# Side-chain swaps in a nanobody directed at CbpM

The nanobody covers a patch of the chaperone modulator CbpM from Micromonosporaceae where helices, short strands and their connecting loops meet. This surface mixes hydrophobic side chains, exposed backbone and charged groups.

Target sequence: MPYTLVRSAKTARLSLDAFAADADVHPELLRRLVNLGLIDPYVDSAGQFWFSPTQLSTLARARRLHDGLGLNYAAVGIVLDLLARIDELEAAVRSGRRPARRSPPWT

Starting binder sequence: EVQLVESGGGLVQAGGSLRLFCAASGFTFSFYLMAWLRQAPGKRREWVALINFRGRATYADSVKDRFTISRDNAKNTVSLQMNSLKPEDTAIYFCARGEDSGLDLWGQGTQVTVSS

Modelled complex:
Amino acid sequence: MPYTLVRSAKTARLSLDAFAADADVHPELLRRLVNLGLIDPYVDSAGQFWFSPTQLSTLARARRLHDGLGLNYAAVGIVLDLLARIDELEAAVRSGRRPARRSPPWT
Amino acid sequence: EVQLVESGGGLVQAGGSLRLFCAASGFTFSFYLMAWLRQAPGKRREWVALINFRGRATYADSVKDRFTISRDNAKNTVSLQMNSLKPEDTAIYFCARGEDSGLDLWGQGTQVTVSS
């Protein structure tokens, strides 16, 4: 049975061991990454953790930062949060491309 | 010794708001992901929200945009702000701590009742 918790996103749910196998990482590393907040599990009614295949890219990005910049994984988490925040702010700027006509000089 | 204690439950009318708190003791709270789950009468327990140690939150679709999980590592608490409450939100709400591959510590729960 592939699902123990139904969500509207219709994503396949992978156990921790299956997700680690798909990512080609040891399950102990994945457990540590969850504990460090680098990847967030889905939780079923019994409290068991599950993962979506779409989270493989998140894990790959974390490993590239760790390996490429020499950051410990706790620091990687902070960097990923900052990058996500930058993406959000840039998207907001792009959607509001009309220049602020002018500062409020008369207010 | 190691425990989670929920509070803030009660009776509220539909459309109202309520804030739940979960106090943690006996462990280094700031290192753990925390979650809220709920169980309505005659239903299976369901996950509501999760917050990792860095403060990033995820939510079940049924509560997204109405509920907000937050944590205060200085006070060893996690909270759940529940807005636009519906009778379907009536349940016992449980706080839980995440470890390794699942939730390993649970509170006793606090009752939330939403009347129409």

Nothing here is measured in a lab: both the structures and the effects of the swaps are computed. Numbering is sequential along each chain and follows no antibody scheme. Each candidate is built from and compared with the best design so far, called the reference.

## CDR3 and CDR2 along the target backbone

With Ser101Gly in place, the binder is predicted to underperform the reference. Ser101, in CDR3, pairs its backbone with that of target Phe49. Glycine could make the same hydrogen bond, but its flexibility may loosen the loop. That remains an inference, since the candidate has no reliably modelled pose, and the starting design stays the reference.

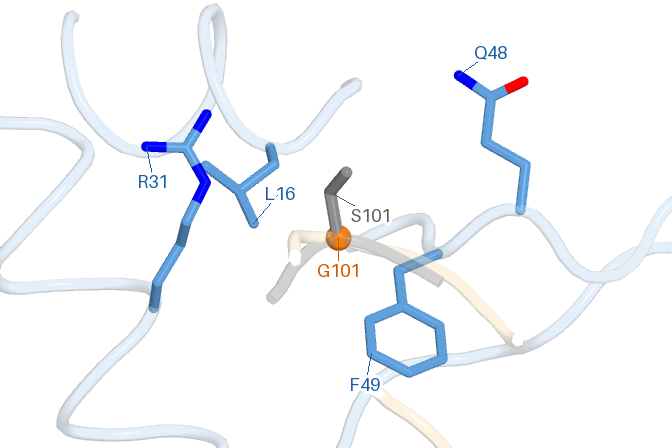
Ser101Gly, with the old residue in gray, the new one in orange, and target Leu16, Arg31, Gln48 and Phe49 in blue. The close-ups each come from a single predicted structure, whose polar contacts are dashed; a bond that most other predictions lack is treated as absent in the text.

Checked in silico, Phe53Leu+Arg56Ala looks like a downgrade. In CDR2, Phe53 rests against target Leu36 and Gly37, while Arg56 hydrogen-bonds to the Gly37 backbone and forms salt bridges with target Asp40 and Asp81. Alanine has neither the charge nor the reach to serve those acids. This is a plausible cause, but the swaps come together and the new contacts are uncertain.

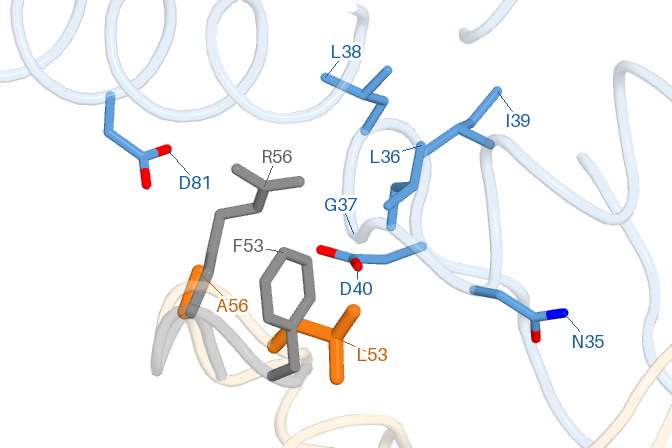
Phe53Leu+Arg56Ala laid onto the reference pose, beside target Leu36, Gly37, Asp40 and Asp81.

Candidate Leu50His+Asn52Thr+Arg56Tyr, assessed against the target, shows a large loss in predicted affinity. In the reference, binder Leu50 lies against target Asp40 and Pro41, and binder Asn52 hydrogen-bonds to Asp40 and the Gly37 backbone. The swaps alter these CDR2 contacts while again removing the positive charge at position 56. No dependable pose emerges to show which change matters most.

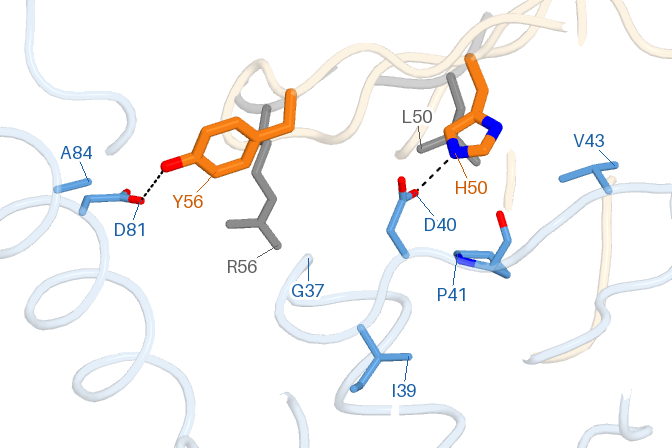
Arg56Tyr and Leu50His near target Gly37, Asp40, Pro41, Val43 and Asp81.

## Around target Asn35 and Phe49

The Phe53Ile+Gly98Ser candidate's engagement with the target is predicted to intensify. Where Phe53 lay against target Leu36 and Gly37, the smaller, branched Ile53 lies against Asn35 and Leu36 and forms a backbone-to-backbone hydrogen bond with Asn35. In CDR3, Gly98 only grazed target Phe49, whereas Ser98 rests on it and hydrogen-bonds to Asn35.

Elsewhere, the backbones of binder Leu33 and Ser101 gain hydrogen bonds to target Asn35 and Gln48, respectively. Binder Leu33 and Leu50 lose their packing against target Pro41, and binder Arg45 loses its bond to target Ser45. Better pairing around Asn35 may outweigh these losses, though neither swap can be credited alone. Both carry forward into the new reference.

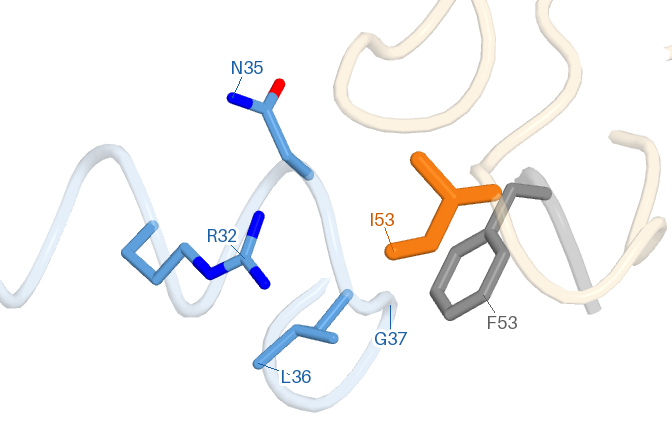
Phe53Ile beside target Arg32, Asn35, Leu36 and Gly37.

The Ile53Leu+Ser98His candidate is expected to bind far less tightly than the reference. Both replaced residues contact target Asn35. Leucine branches farther from the backbone than isoleucine, and histidine puts a ring where serine fits between target Asn35 and Phe49. Crowding is a reasonable guess, but the complex is too uncertain to confirm it.

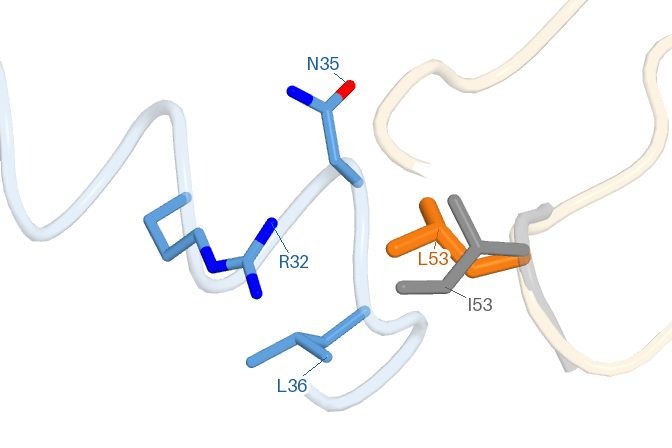
Ile53Leu laid onto the reference pose, with target Arg32, Asn35 and Leu36.

Versus the reference, Leu103Ile is predicted to bind far worse. Leu103, in CDR3, pairs its backbone with target Gly47 and nestles against Gly47 and Phe49. Isoleucine has the same size and similar hydrophobicity, so shape is the likely issue: a branch next to the backbone may disturb the pairing or the packing. The candidate cannot be placed reliably enough to tell which.

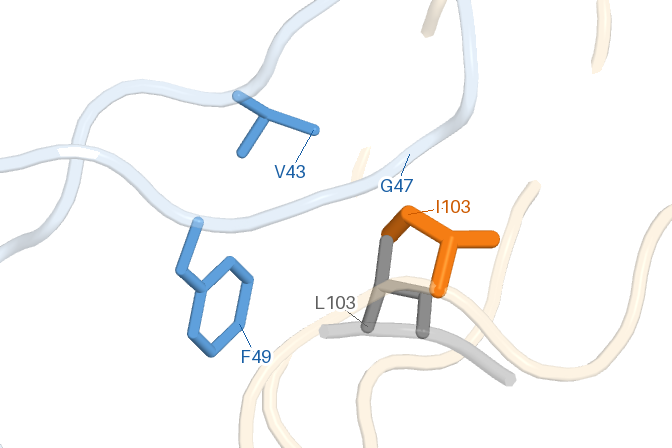
Leu103Ile next to target Val43, Gly47 and Phe49.

## CDR1 and the neighbouring loops

With Tyr32Trp+Leu50Ser+Arg54Ser in place, the modelled binder appears to fall far short of the reference. Tyr32 in CDR1 and Leu50 in CDR2 only brush target Asn35 and Val43, respectively. Binder Arg54 does much more, hydrogen-bonding to the backbones of target Leu36 and Gly77 and forming a salt bridge with Asp81. A short, neutral serine is unlikely to replace those contacts, so this swap is the main suspect, although it is not isolated and the new pose is unresolved.

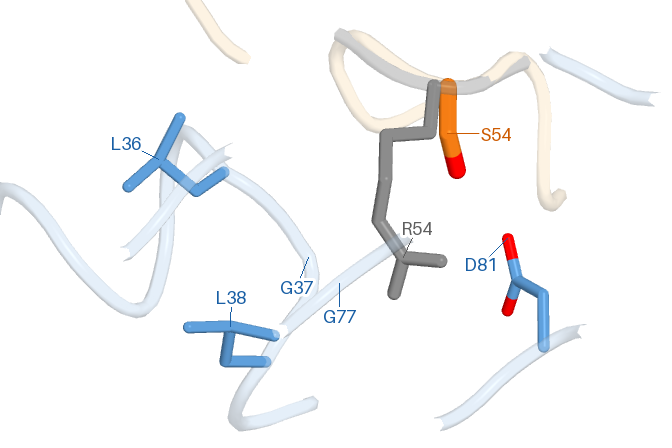
Arg54Ser with target Leu36, Gly37, Leu38, Gly77 and Asp81.

Checked in silico, Tyr32Ile+Leu33Met+Ser101Asn looks like an even trade. Binder position 32 stays marginal. Met33 keeps the backbone hydrogen bond to target Asn35 but packs against Val34 and Phe49 instead of Asn35. Asn101 retains the backbone bonds to target Gln48 and Phe49, adding contact with Leu16 and a hydrogen bond to Arg31. The extra contacts bring no clear predicted benefit, and the swaps are not kept.

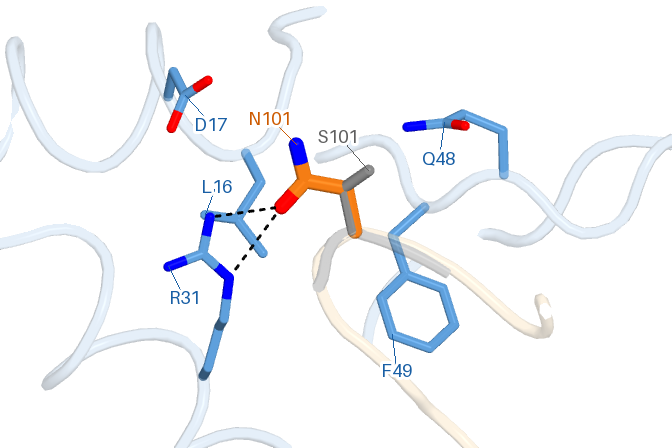
Ser101Asn among target Leu16, Asp17, Arg31, Gln48 and Phe49.

Candidate Phe31Gln shows essentially no change in computed affinity for the target. This CDR1 residue skims target Asn35 both before and after the swap. Its side chain probably contributes little, which would explain why an aromatic ring and a polar amide serve about equally. The reference keeps Phe31.

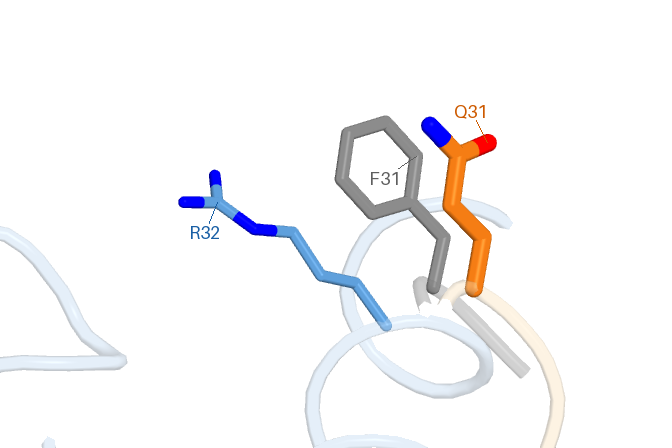
Phe31Gln near target Arg32.

## CDR3 facing target Leu16, Arg31 and Phe49

The Ser98Tyr+Ser101Lys candidate's predicted engagement fades sharply. Tyrosine, like histidine earlier, is much bulkier than the serine that contacts target Asn35 and Phe49. Lysine could in principle keep the backbone bonds of binder position 101, but it brings positive charge near target Arg31. Crowding, repulsion or both may be responsible, and there is no trustworthy pose to separate them.

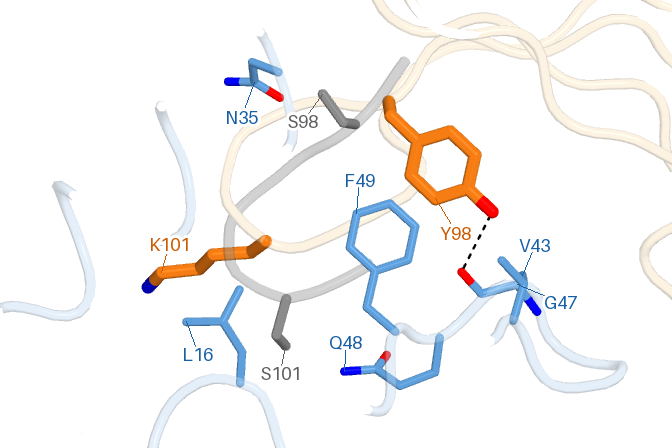
Ser98Tyr+Ser101Lys with target Leu16, Asn35, Gln48 and Phe49.

The Ala57Thr+Asp100Gly+Ser101Gly candidate should, by prediction, bind more tightly than the reference. Position 57 in CDR2 has no persistent target contact as either residue. Asp100 had a backbone hydrogen bond to target Arg31, and Ser101 had backbone bonds to Gln48 and Phe49, whereas the glycines touch this area only lightly. The binder's Phe31 backbone gains a hydrogen bond to target Asn35 as Ser98 loses its own, and framework Trp106 settles against target Gly47.

These contacts do not readily explain the gain. Adjacent glycines may let CDR3 relax, but no swap is isolated. Ser101Gly was unfavorable alone in the starting design, so either its effect depends on its neighbours or the other swaps outweigh it. All three carry forward.

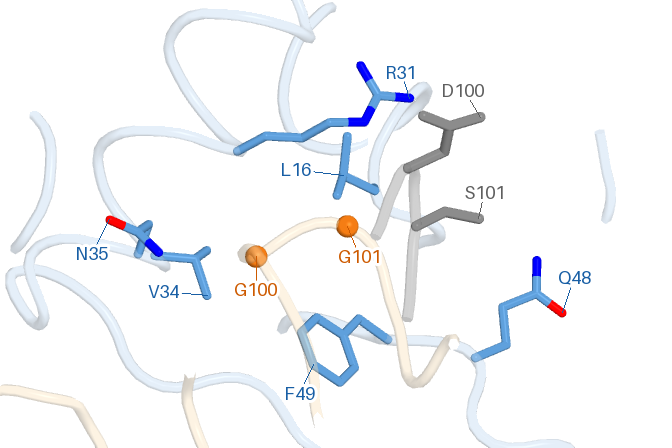
Asp100Gly and Ser101Gly facing target Leu16, Arg31, Val34, Asn35, Gln48 and Phe49.

Versus this reference, Phe31Asp+Ile53Phe+Gly101Ser is computed to bind far worse. It puts a charge on the CDR1 residue whose backbone now bonds to target Asn35, enlarges the side chain lying against Asn35 and Leu36, and breaks up the CDR3 glycine pair. Phe53 and Ser101 both come from the starting design but may no longer suit their surroundings. With the pose uncertain, the cause stays open.

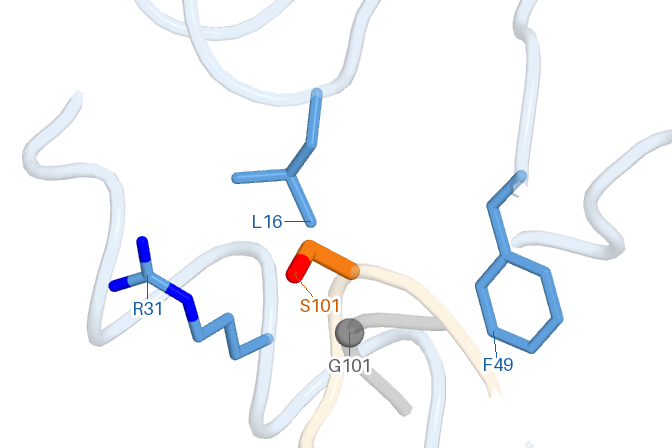
Gly101Ser near target Leu16, Arg31 and Phe49.

With Gly101Gln in place, the binder is predicted to underperform the reference by a wide margin. Glutamine presses against target Arg31, which glycine only grazed, and binder Arg56 gains packing against target Asp40. These added contacts do not account for the loss. Since serine and asparagine were tolerated here beside Asp100, one inference is that the loop containing Gly100 takes a shape that needs glycine at position 101.

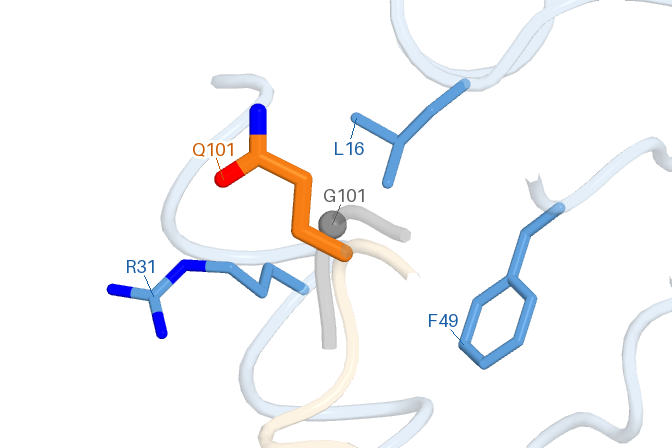
Gly101Gln beside target Leu16, Arg31 and Phe49.

## Around target Leu36, Asp40 and Asp81

Checked in silico, Arg54Phe looks like a major downgrade. The ring keeps contact with target Leu36 but gives up arginine's salt bridge to Asp81 and its packing and hydrogen bond at Gly77. Binder Arg56 also loses its salt bridge to target Asp40. New contacts appear, including hydrogen bonds from binder Asn52 to the target Leu36 backbone and from binder Thr58 to Asp40, but they evidently do not compensate. This acidic area seems to favor a long, positive hydrogen-bond donor, consistent with the earlier candidate carrying Arg54Ser.

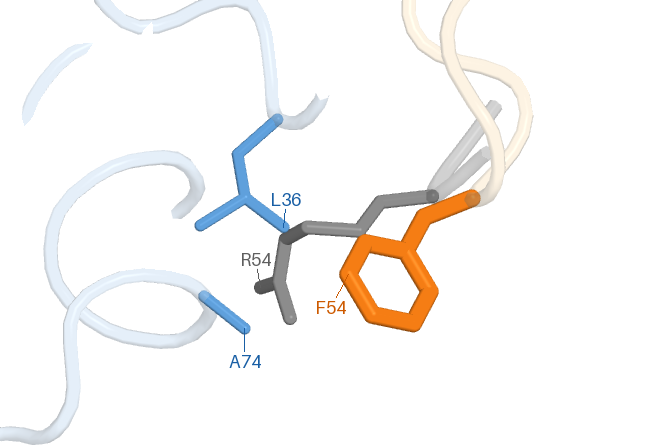
Arg54Phe with the reference binder laid onto the new pose, beside target Leu36 and Ala74.

Candidate Asn52Ser, assessed against the target, shows a gain in predicted affinity. Asn52 lay against target Gly37 and hydrogen-bonded to Asp40. Ser52 instead bonds to the backbone of target Leu36, and binder Leu50 gains packing against target Val43. The shorter side chain may let CDR2 seat more snugly while still offering a polar partner. This gain traces to a single swap, which joins the reference.

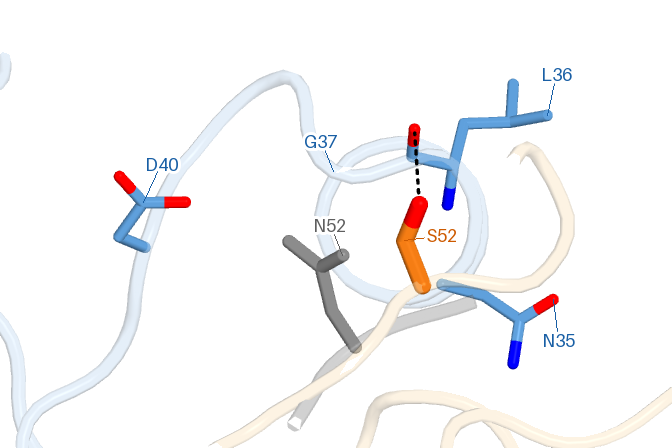
Asn52Ser with target Asn35, Leu36, Gly37 and Asp40.

The Leu33Lys+Arg54Phe candidate's engagement is expected to weaken greatly. In CDR1, Lys33 preserves leucine's packing against target Val34 and Asn35, adding a hydrogen bond to the Val34 backbone and a salt bridge to Asp40. Phe54 touches target Leu36 and Ala74 but cannot pair with Asp81, and binder Arg56 again loses its salt bridge to Asp40. Arg54Phe is already very costly alone, so the result shows only that lysine does not rescue it. Neither swap is kept.

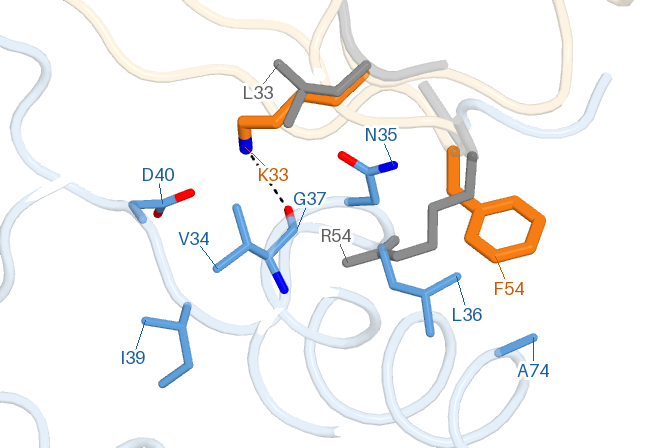
Leu33Lys+Arg54Phe near target Val34, Asn35, Leu36, Asp40 and Ala74.

## The whole interface

The best design carries Asn52Ser+Phe53Ile+Ala57Thr+Gly98Ser+Asp100Gly+Ser101Gly. It is predicted to bind far better than the starting design, and its interface is modelled with confidence.

Final binder sequence: EVQLVESGGGLVQAGGSLRLFCAASGFTFSFYLMAWLRQAPGKRREWVALISIRGRTTYADSVKDRFTISRDNAKNTVSLQMNSLKPEDTAIYFCARSEGGGLDLWGQGTQVTVSS

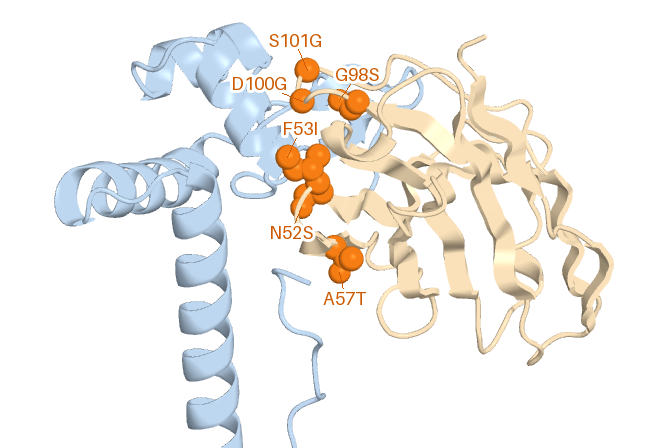
The final complex, with the target in pale blue, the binder in pale orange and the side chains that differ from the start as orange spheres.

The predictions favor a CDR2 that offers positive charge to the target's acids and hydrogen bonds to its exposed backbone. Binder Arg54 pairs with target Asp81, and Arg56 with Asp40 and Asp81, although only Arg54 is tested alone. A small polar serine suits position 52. Isoleucine at 53 fits against target Asn35 and Leu36, with support only from combined swaps.

Hydrophobic residues carry much of the rest. Binder Leu33 covers target Val34 and Asn35, while binder Trp47, Leu50, Leu103 and Trp106 together cover target Pro41, Val43, Gly47 and Phe49. In CDR3, the predictions favor leucine over isoleucine at 103 and small residues nearby, with serine at 98 and glycines together at 100 and 101.

The swaps to avoid are those that remove either CDR2 arginine, branch position 103 next to the backbone, add a side chain at 101 within the glycine pair or, less certainly, put a ring at 98. On this surface, added contacts alone are a poor guide to predicted binding.